# Substitutions in a minibinder against a Deinococcus phospholipase D-like protein

The target was the phospholipase D-like domain-containing protein from Deinococcus.

Target sequence: MTTAGAQASPRVALNVAVNLIARAQNSLLIYAPTMQNPEVTTAYRQAVARDVTTVIITTPEAVRQGSRNERVVQVAFAGWDTEVTQLYAPNVTNAATSVPFVVIDETFALVGRNLTRIPLPGDSVQVDLVRDPKIVASLVKWVKANAQANPQVDLLKWFSNRLKRS

Starting binder sequence: DPEVERLRKKLFRLFSMQISQLFIQEDAQSEIEKKQAEGGEENKKIIAGNRRIIADAQAIYDGIKPEAFKVDEQYEEAKARAAAANQ

The two are predicted to dock like this:
Amino acid sequence: MTTAGAQASPRVALNVAVNLIARAQNSLLIYAPTMQNPEVTTAYRQAVARDVTTVIITTPEAVRQGSRNERVVQVAFAGWDTEVTQLYAPNVTNAATSVPFVVIDETFALVGRNLTRIPLPGDSVQVDLVRDPKIVASLVKWVKANAQANPQVDLLKWFSNRLKRS
Amino acid sequence: DPEVERLRKKLFRLFSMQISQLFIQEDAQSEIEKKQAEGGEENKKIIAGNRRIIADAQAIYDGIKPEAFKVDEQYEEAKARAAAANQ
């Protein structure tokens, strides 16, 4: 799999990307190796609240207790009771490693680091919009393969352990 | 097993409320740090408001904690009983 369409243009502003995510109709397939961006987190939760099936591939570090990247857990909890969300944290990063993406409705993808980080003042606040069907299909396949190869994160056990430590 | 499922859903609701309060606190703290770096008199009111948000979220978290502990234990016991019944 190529680096998640990093060479694809055009680009869109992050606030547009947030709106596209929140208005997803059928599915969100997400690679979020970290998650510190609250506006994107909120957009994911808004889609989950409308029962949009949401699959999240993250990393063990992002779900480790005390990590500043625990926001993927927040999204997963929002849909866990109704099985709208699935969260996976595979030990192996075999994608183009550090470039986050979200595939919306299996029809297009948003790609870029601004999906997970808080933009600094003066930063260009854009992500790539990828509509190439071959690239989109490759991202879909990658997410599904990682979900099939790994158990879901046990969210109740995760929080039970956190509760006992605090 | 209906008792395990009932407890699982109850625990999920309690934990979901608690984790929301933790991330409310993280967001408010991030806003405090941003406004402290910007400086200025108007930002002092925003900082104070966010400190109140943190305190209120912590109080909600703490208020849920005893019930969450109790339900967590009940859930683990129910799972153990169901597993034993299948042996």

All structures and binding effects described here were computed, not measured, and should be read as predictions.

1. With R8L, F15W, S16V and K65L installed, the binder was predicted to be far inferior to the template (the best design so far, here the starting sequence). In the template, binder F15 lay against target F77, L156, F159, S160 and L163. Binder R8 touched target L156, binder S16 grazed target F77, and binder K65 met target L163 and hydrogen-bonded to the S166 backbone. The variant could not be placed reliably, so no single substitution could be blamed.

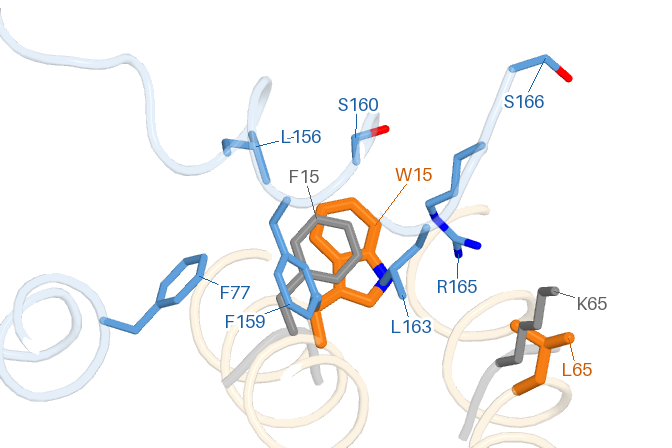
Binder F15W and K65L near target F77, F159, L163 and S166, with old side chains gray, new ones orange and target residues blue. These views use one predicted model apiece and draw its polar contacts as dashes; the description keeps to bonds found in a majority of the models.

2. The design with F12L, F15W, D27N and F69H went down in predicted affinity. Binder L12 exchanged target D81 for F159, W15 lost target F77, and H69 let go of target L163 and K164. Neutral binder N27 made a hydrogen bond to target R71 where the aspartate had made a salt bridge. Poorer hydrophobic packing and the lost charge pair may both have contributed.

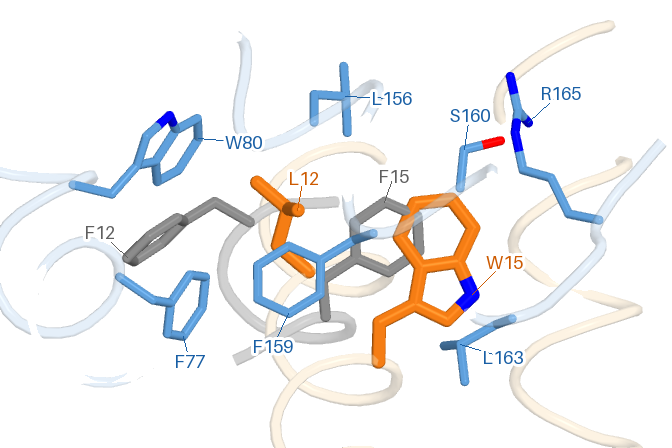
Binder F15W and F12L beside target F77, W80, L156 and F159.

3. Y61W gave a binder predicted to be on par with the template. Like tyrosine, tryptophan can donate a hydrogen bond, and the bond to target S166 survived. The larger ring also rested on target F159 and S166, while binder L22 lost its contact with target F159. Gain and loss may have cancelled, and the template stayed unchanged.

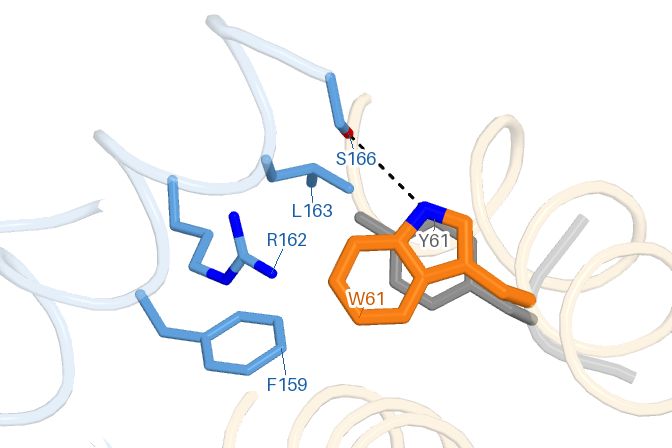
Binder Y61W with target F159, R162, L163 and S166.

4. Predicted affinity after F15H stood far below that of the template. Binder F15, on helix 1, had nestled among target F77, L156, F159 and L163, and the histidine variant gave no trustworthy complex. A smaller, more polar ring was probably a poor match for this hydrophobic patch.

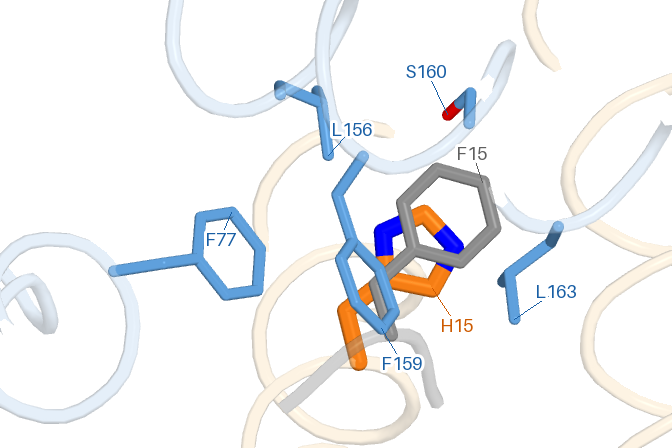
Binder F15H among target F77, L156, F159, S160 and L163.

5. The next design combined K9L, D27L, A68E and D72N, and computed affinity worsened sharply. In the template, binder D27 formed a salt bridge with target R71, and binder D72 hydrogen-bonded to target S160. Binder A68 brushed target L163, while binder K9 had no lasting partner. Removing the two carboxylates, or putting a charge beside a leucine, could have been costly, but without a dependable model the cause remained open.

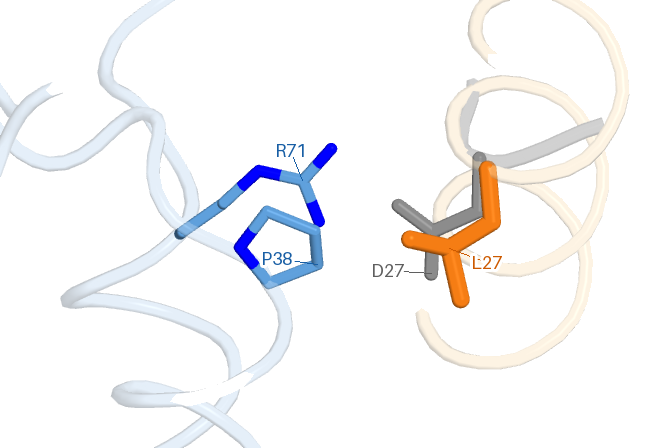
Binder D27L near target P38 and R71, with the variant overlaid on the template's pose.

6. Carrying D27W, the binder was predicted to be weaker than the template. The salt bridge to target R71 disappeared, and the tryptophan found no stable contact in return. Binder R8 also came away from target L156. Depriving the target arginine of its acidic partner was a plausible reason for the decline.

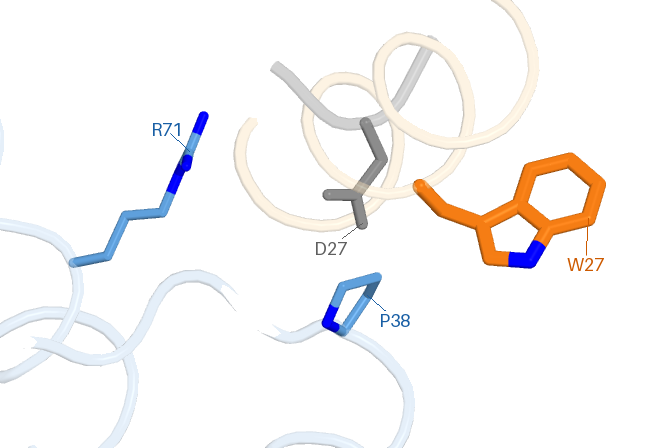
Binder D27W with target P38 and R71.

7. With Y75L installed, the design was modelled as an inferior binder. Binder Y75, on helix 2, had leaned on target L156, whereas leucine made no persistent contact, probably because it lacked the reach. A new hydrogen bond between binder E26 and target Q74 apparently did not compensate.

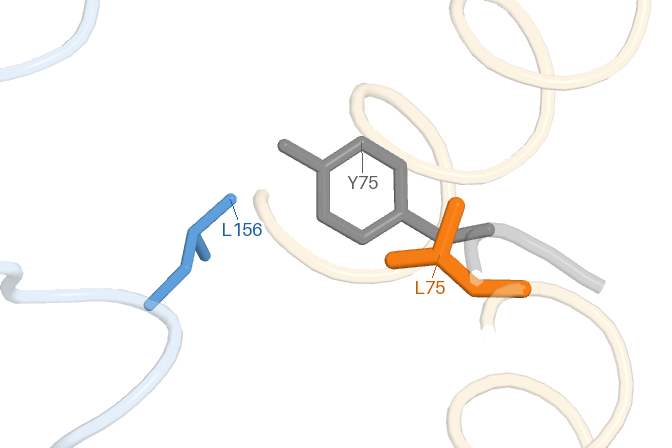
Binder Y75L beside target L156.

8. F12H, L22M, F23Y and E67I together sent predicted affinity down. Binder H12 hydrogen-bonded to the backbone of target W80 and touched more of that loop, but lost target L156. Binder M22 kept target F159 and lost R162. Binder Y23 gave up target E70 and R71 for R45 and a hydrogen bond to the V75 backbone, while binder position 67 stayed out of steady contact. Binder R8 and S16 gained hydrogen bonds too. Such bonds must repay the cost of displacing water, so they may not have offset the altered packing.

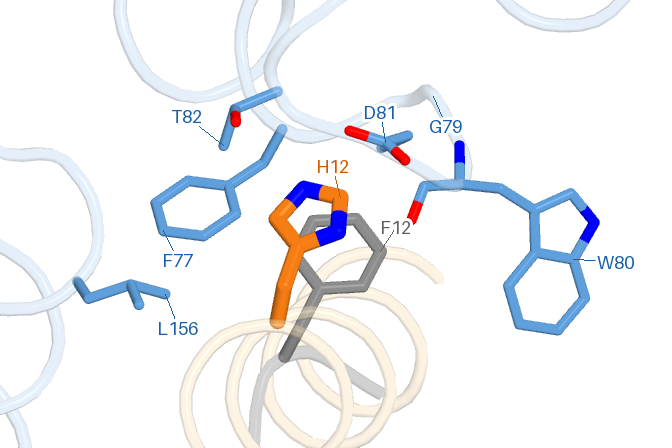
Binder F12H with target F77, G79, W80, D81, T82 and L156.

9. Y61F left a binder expected to be looser than the template. Removing the hydroxyl abolished the hydrogen bond to target S166. The ring settled on target L163, which binder Q18 now touched and binder K65 no longer did. Together with the neutral result for Y61W, this suggested that the position benefited from a ring able to hydrogen-bond.

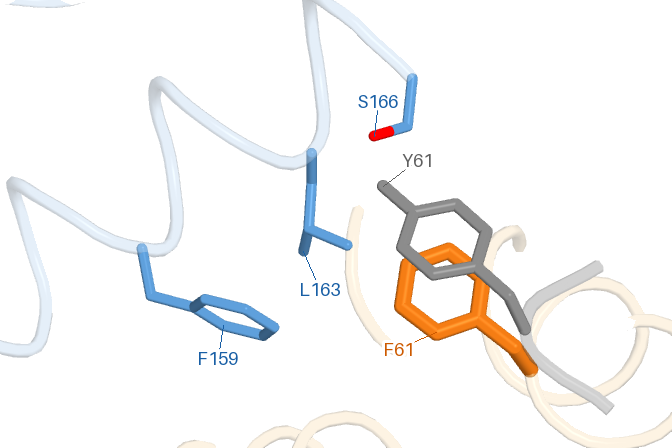
Binder Y61F near target F159, L163 and S166.

10. Computed affinity after F12W stood above that of the template. On helix 1, binder F12 had contacted target F77, W80, D81 and L156. Tryptophan kept all but D81, added target A76, G79, T82 and L155, and hydrogen-bonded to the G79 backbone. Binder S16 also bonded to the backbone of target F77, and binder I19 reached target Q74. The indole seemed suited to this junction of loop and helices, offering an NH to the loop while retaining the L156 contact that histidine had lost in design 8. This design became the template.

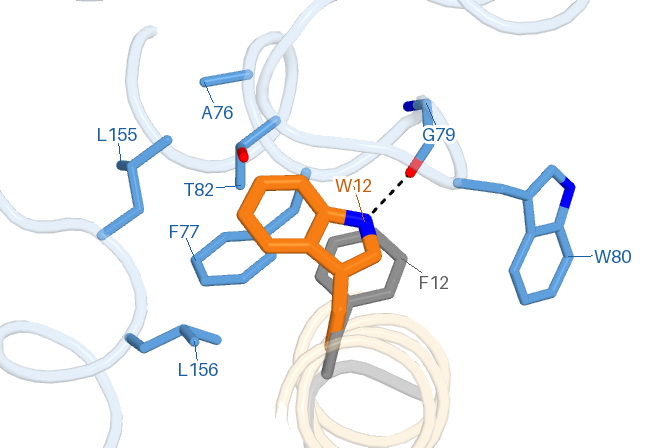
Binder F12W among target A76, F77, G79, W80, T82, L155 and L156.

11. I19A came next, and predicted affinity improved. Binder I19 had touched target V73, Q74, F77 and F159, of which alanine kept only F77. Meanwhile binder Y61 gained contact with target F159. The contacts did not readily explain the improvement, although a smaller side chain may have let neighboring residues settle more comfortably. The template now carried F12W and I19A.

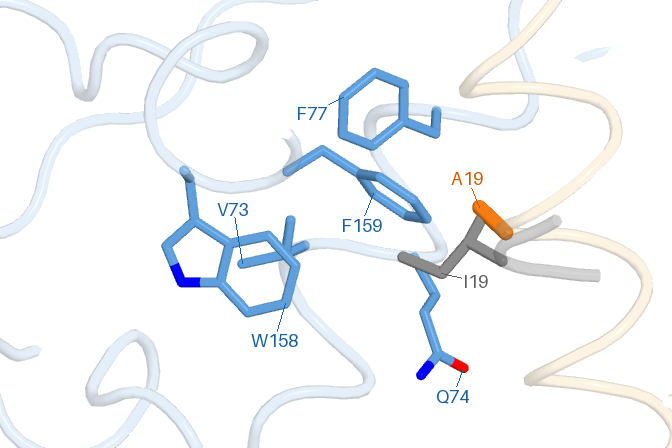
Binder I19A with target V73, Q74, F77, W158 and F159.

12. Carrying R8L, the design was expected to bind more weakly than the template. In this template, binder R8 made a salt bridge with target D81, a hydrogen bond to T82 and a packing contact with L156. Leucine preserved only the packing, suggesting that arginine's charged tip was useful against this acidic target loop.

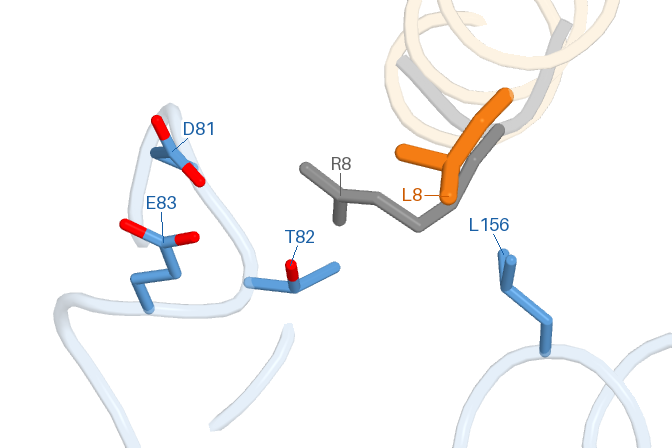
Binder R8L near target D81, T82, E83 and L156.

13. With K65F installed, the binder was inferior in the predictions. Phenylalanine still lay against target L163, but lacked lysine's hydrogen bond to the backbone of target S166. Binder F69, a turn along helix 2, also lost target L163 and K164. Lysine probably suited the site because it offered both a hydrocarbon stem and a polar tip, whereas the ring may have disturbed its neighbor.

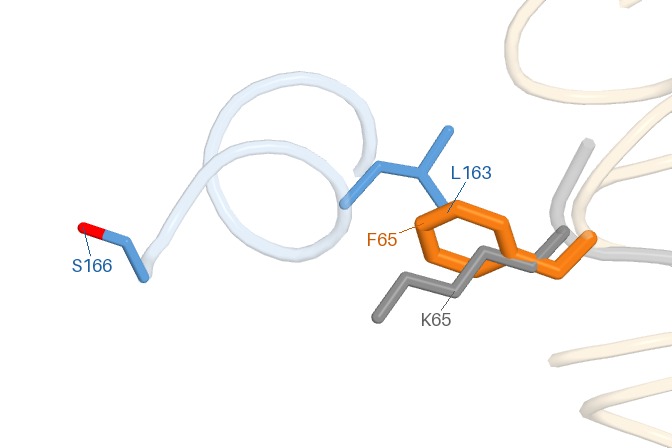
Binder K65F beside target L163 and S166.

14. For L22R, S30V, K65E and A68M, predicted affinity dropped steeply. Binder L22 had rested on target F159 and R162, so arginine there may have brought like charges together. Glutamate at binder position 65 could not donate lysine's hydrogen bond to the target backbone. Binder S30 and A68 had only skimmed target R71 and L163, respectively. No convincing bound arrangement emerged, leaving these explanations tentative.

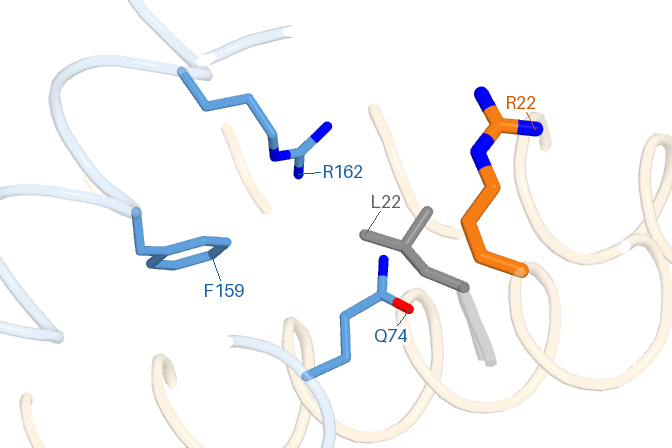
Binder L22R with target Q74, F159 and R162.

15. E26N, D27L, S30D and G40K produced a binder predicted to be tighter than the template. Binder E26 had paired with target R71 but also sat near the like charge of target E70. Asparagine shed both interactions and kept the hydrogen bond to target Q74. Binder L27 packed against target P38, and binder D30 took over the salt bridge to target R71. Binder position 40, in a loop, had no steady contact before or after. Unlike design 6, this one replaced the acid it removed from position 27, which may explain the difference, though no substitution was isolated. All four passed into the template.

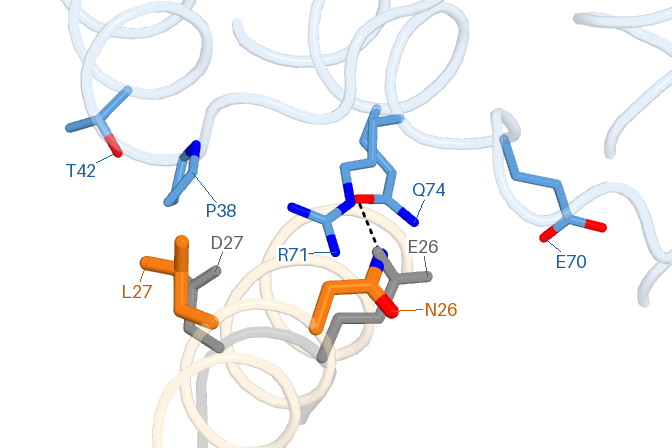
Binder E26N and D27L near target P38, T42, E70, R71 and Q74.

16. Modelled affinity after L22Y stood far below that of the template. Tyrosine touched target Q74 and R162 and hydrogen-bonded to the latter, but lost leucine's contact with target F159. Binder Y61 lost its own hydrogen bond to target R162 while gaining packing on S166, and binder S20 gained a bond to target R45. A bulky, polar-tipped ring may have fitted poorly beside target F159, though these exchanges did not fully explain so large a fall.

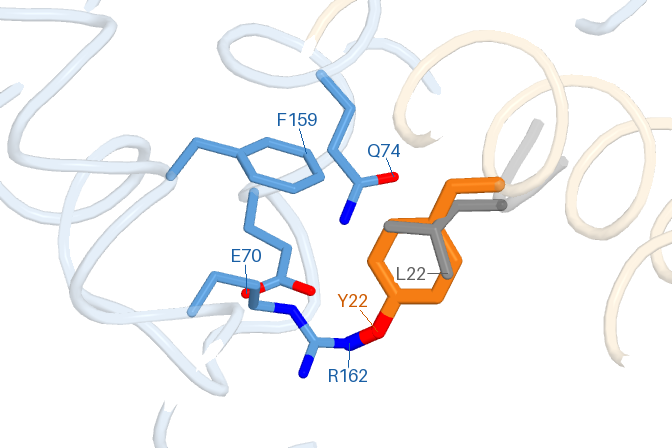
Binder L22Y with target E70, Q74, F159 and R162.

Design 15 was the best overall and was predicted to bind far better than the start. It carried F12W, I19A, E26N, D27L, S30D and G40K.

Final binder sequence: DPEVERLRKKLWRLFSMQASQLFIQNLAQDEIEKKQAEGKEENKKIIAGNRRIIADAQAIYDGIKPEAFKVDEQYEEAKARAAAANQ

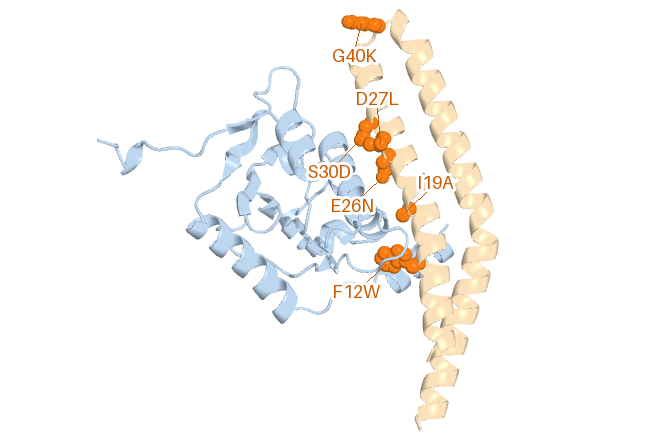
The whole final complex, with the target pale blue, the binder pale orange and side chains that differ from the start as orange spheres.

The predictions favored a binder that covered the hydrophobic patch of target F77, L156, F159 and L163. On binder helix 1, that meant tryptophan at 12 to combine packing with a backbone hydrogen bond, phenylalanine at 15, a small residue at 19 and leucine at 22. On binder helix 2, they favored a hydrogen-bonding aromatic at 61, lysine at 65 and tyrosine at 75.

Around that patch, they favored complementary charge: arginine at binder position 8 near the acidic target loop, and a carboxylate facing target R71. The best arrangement, supported only as a group, placed that acid at binder position 30, with a neutral amide at 26 and leucine at 27. The binder changes to avoid were histidine at 15, tyrosine at 22, leucine at 75, loss of the polar groups at 8, 61 or 65, and removal of target R71's acidic partner without a replacement.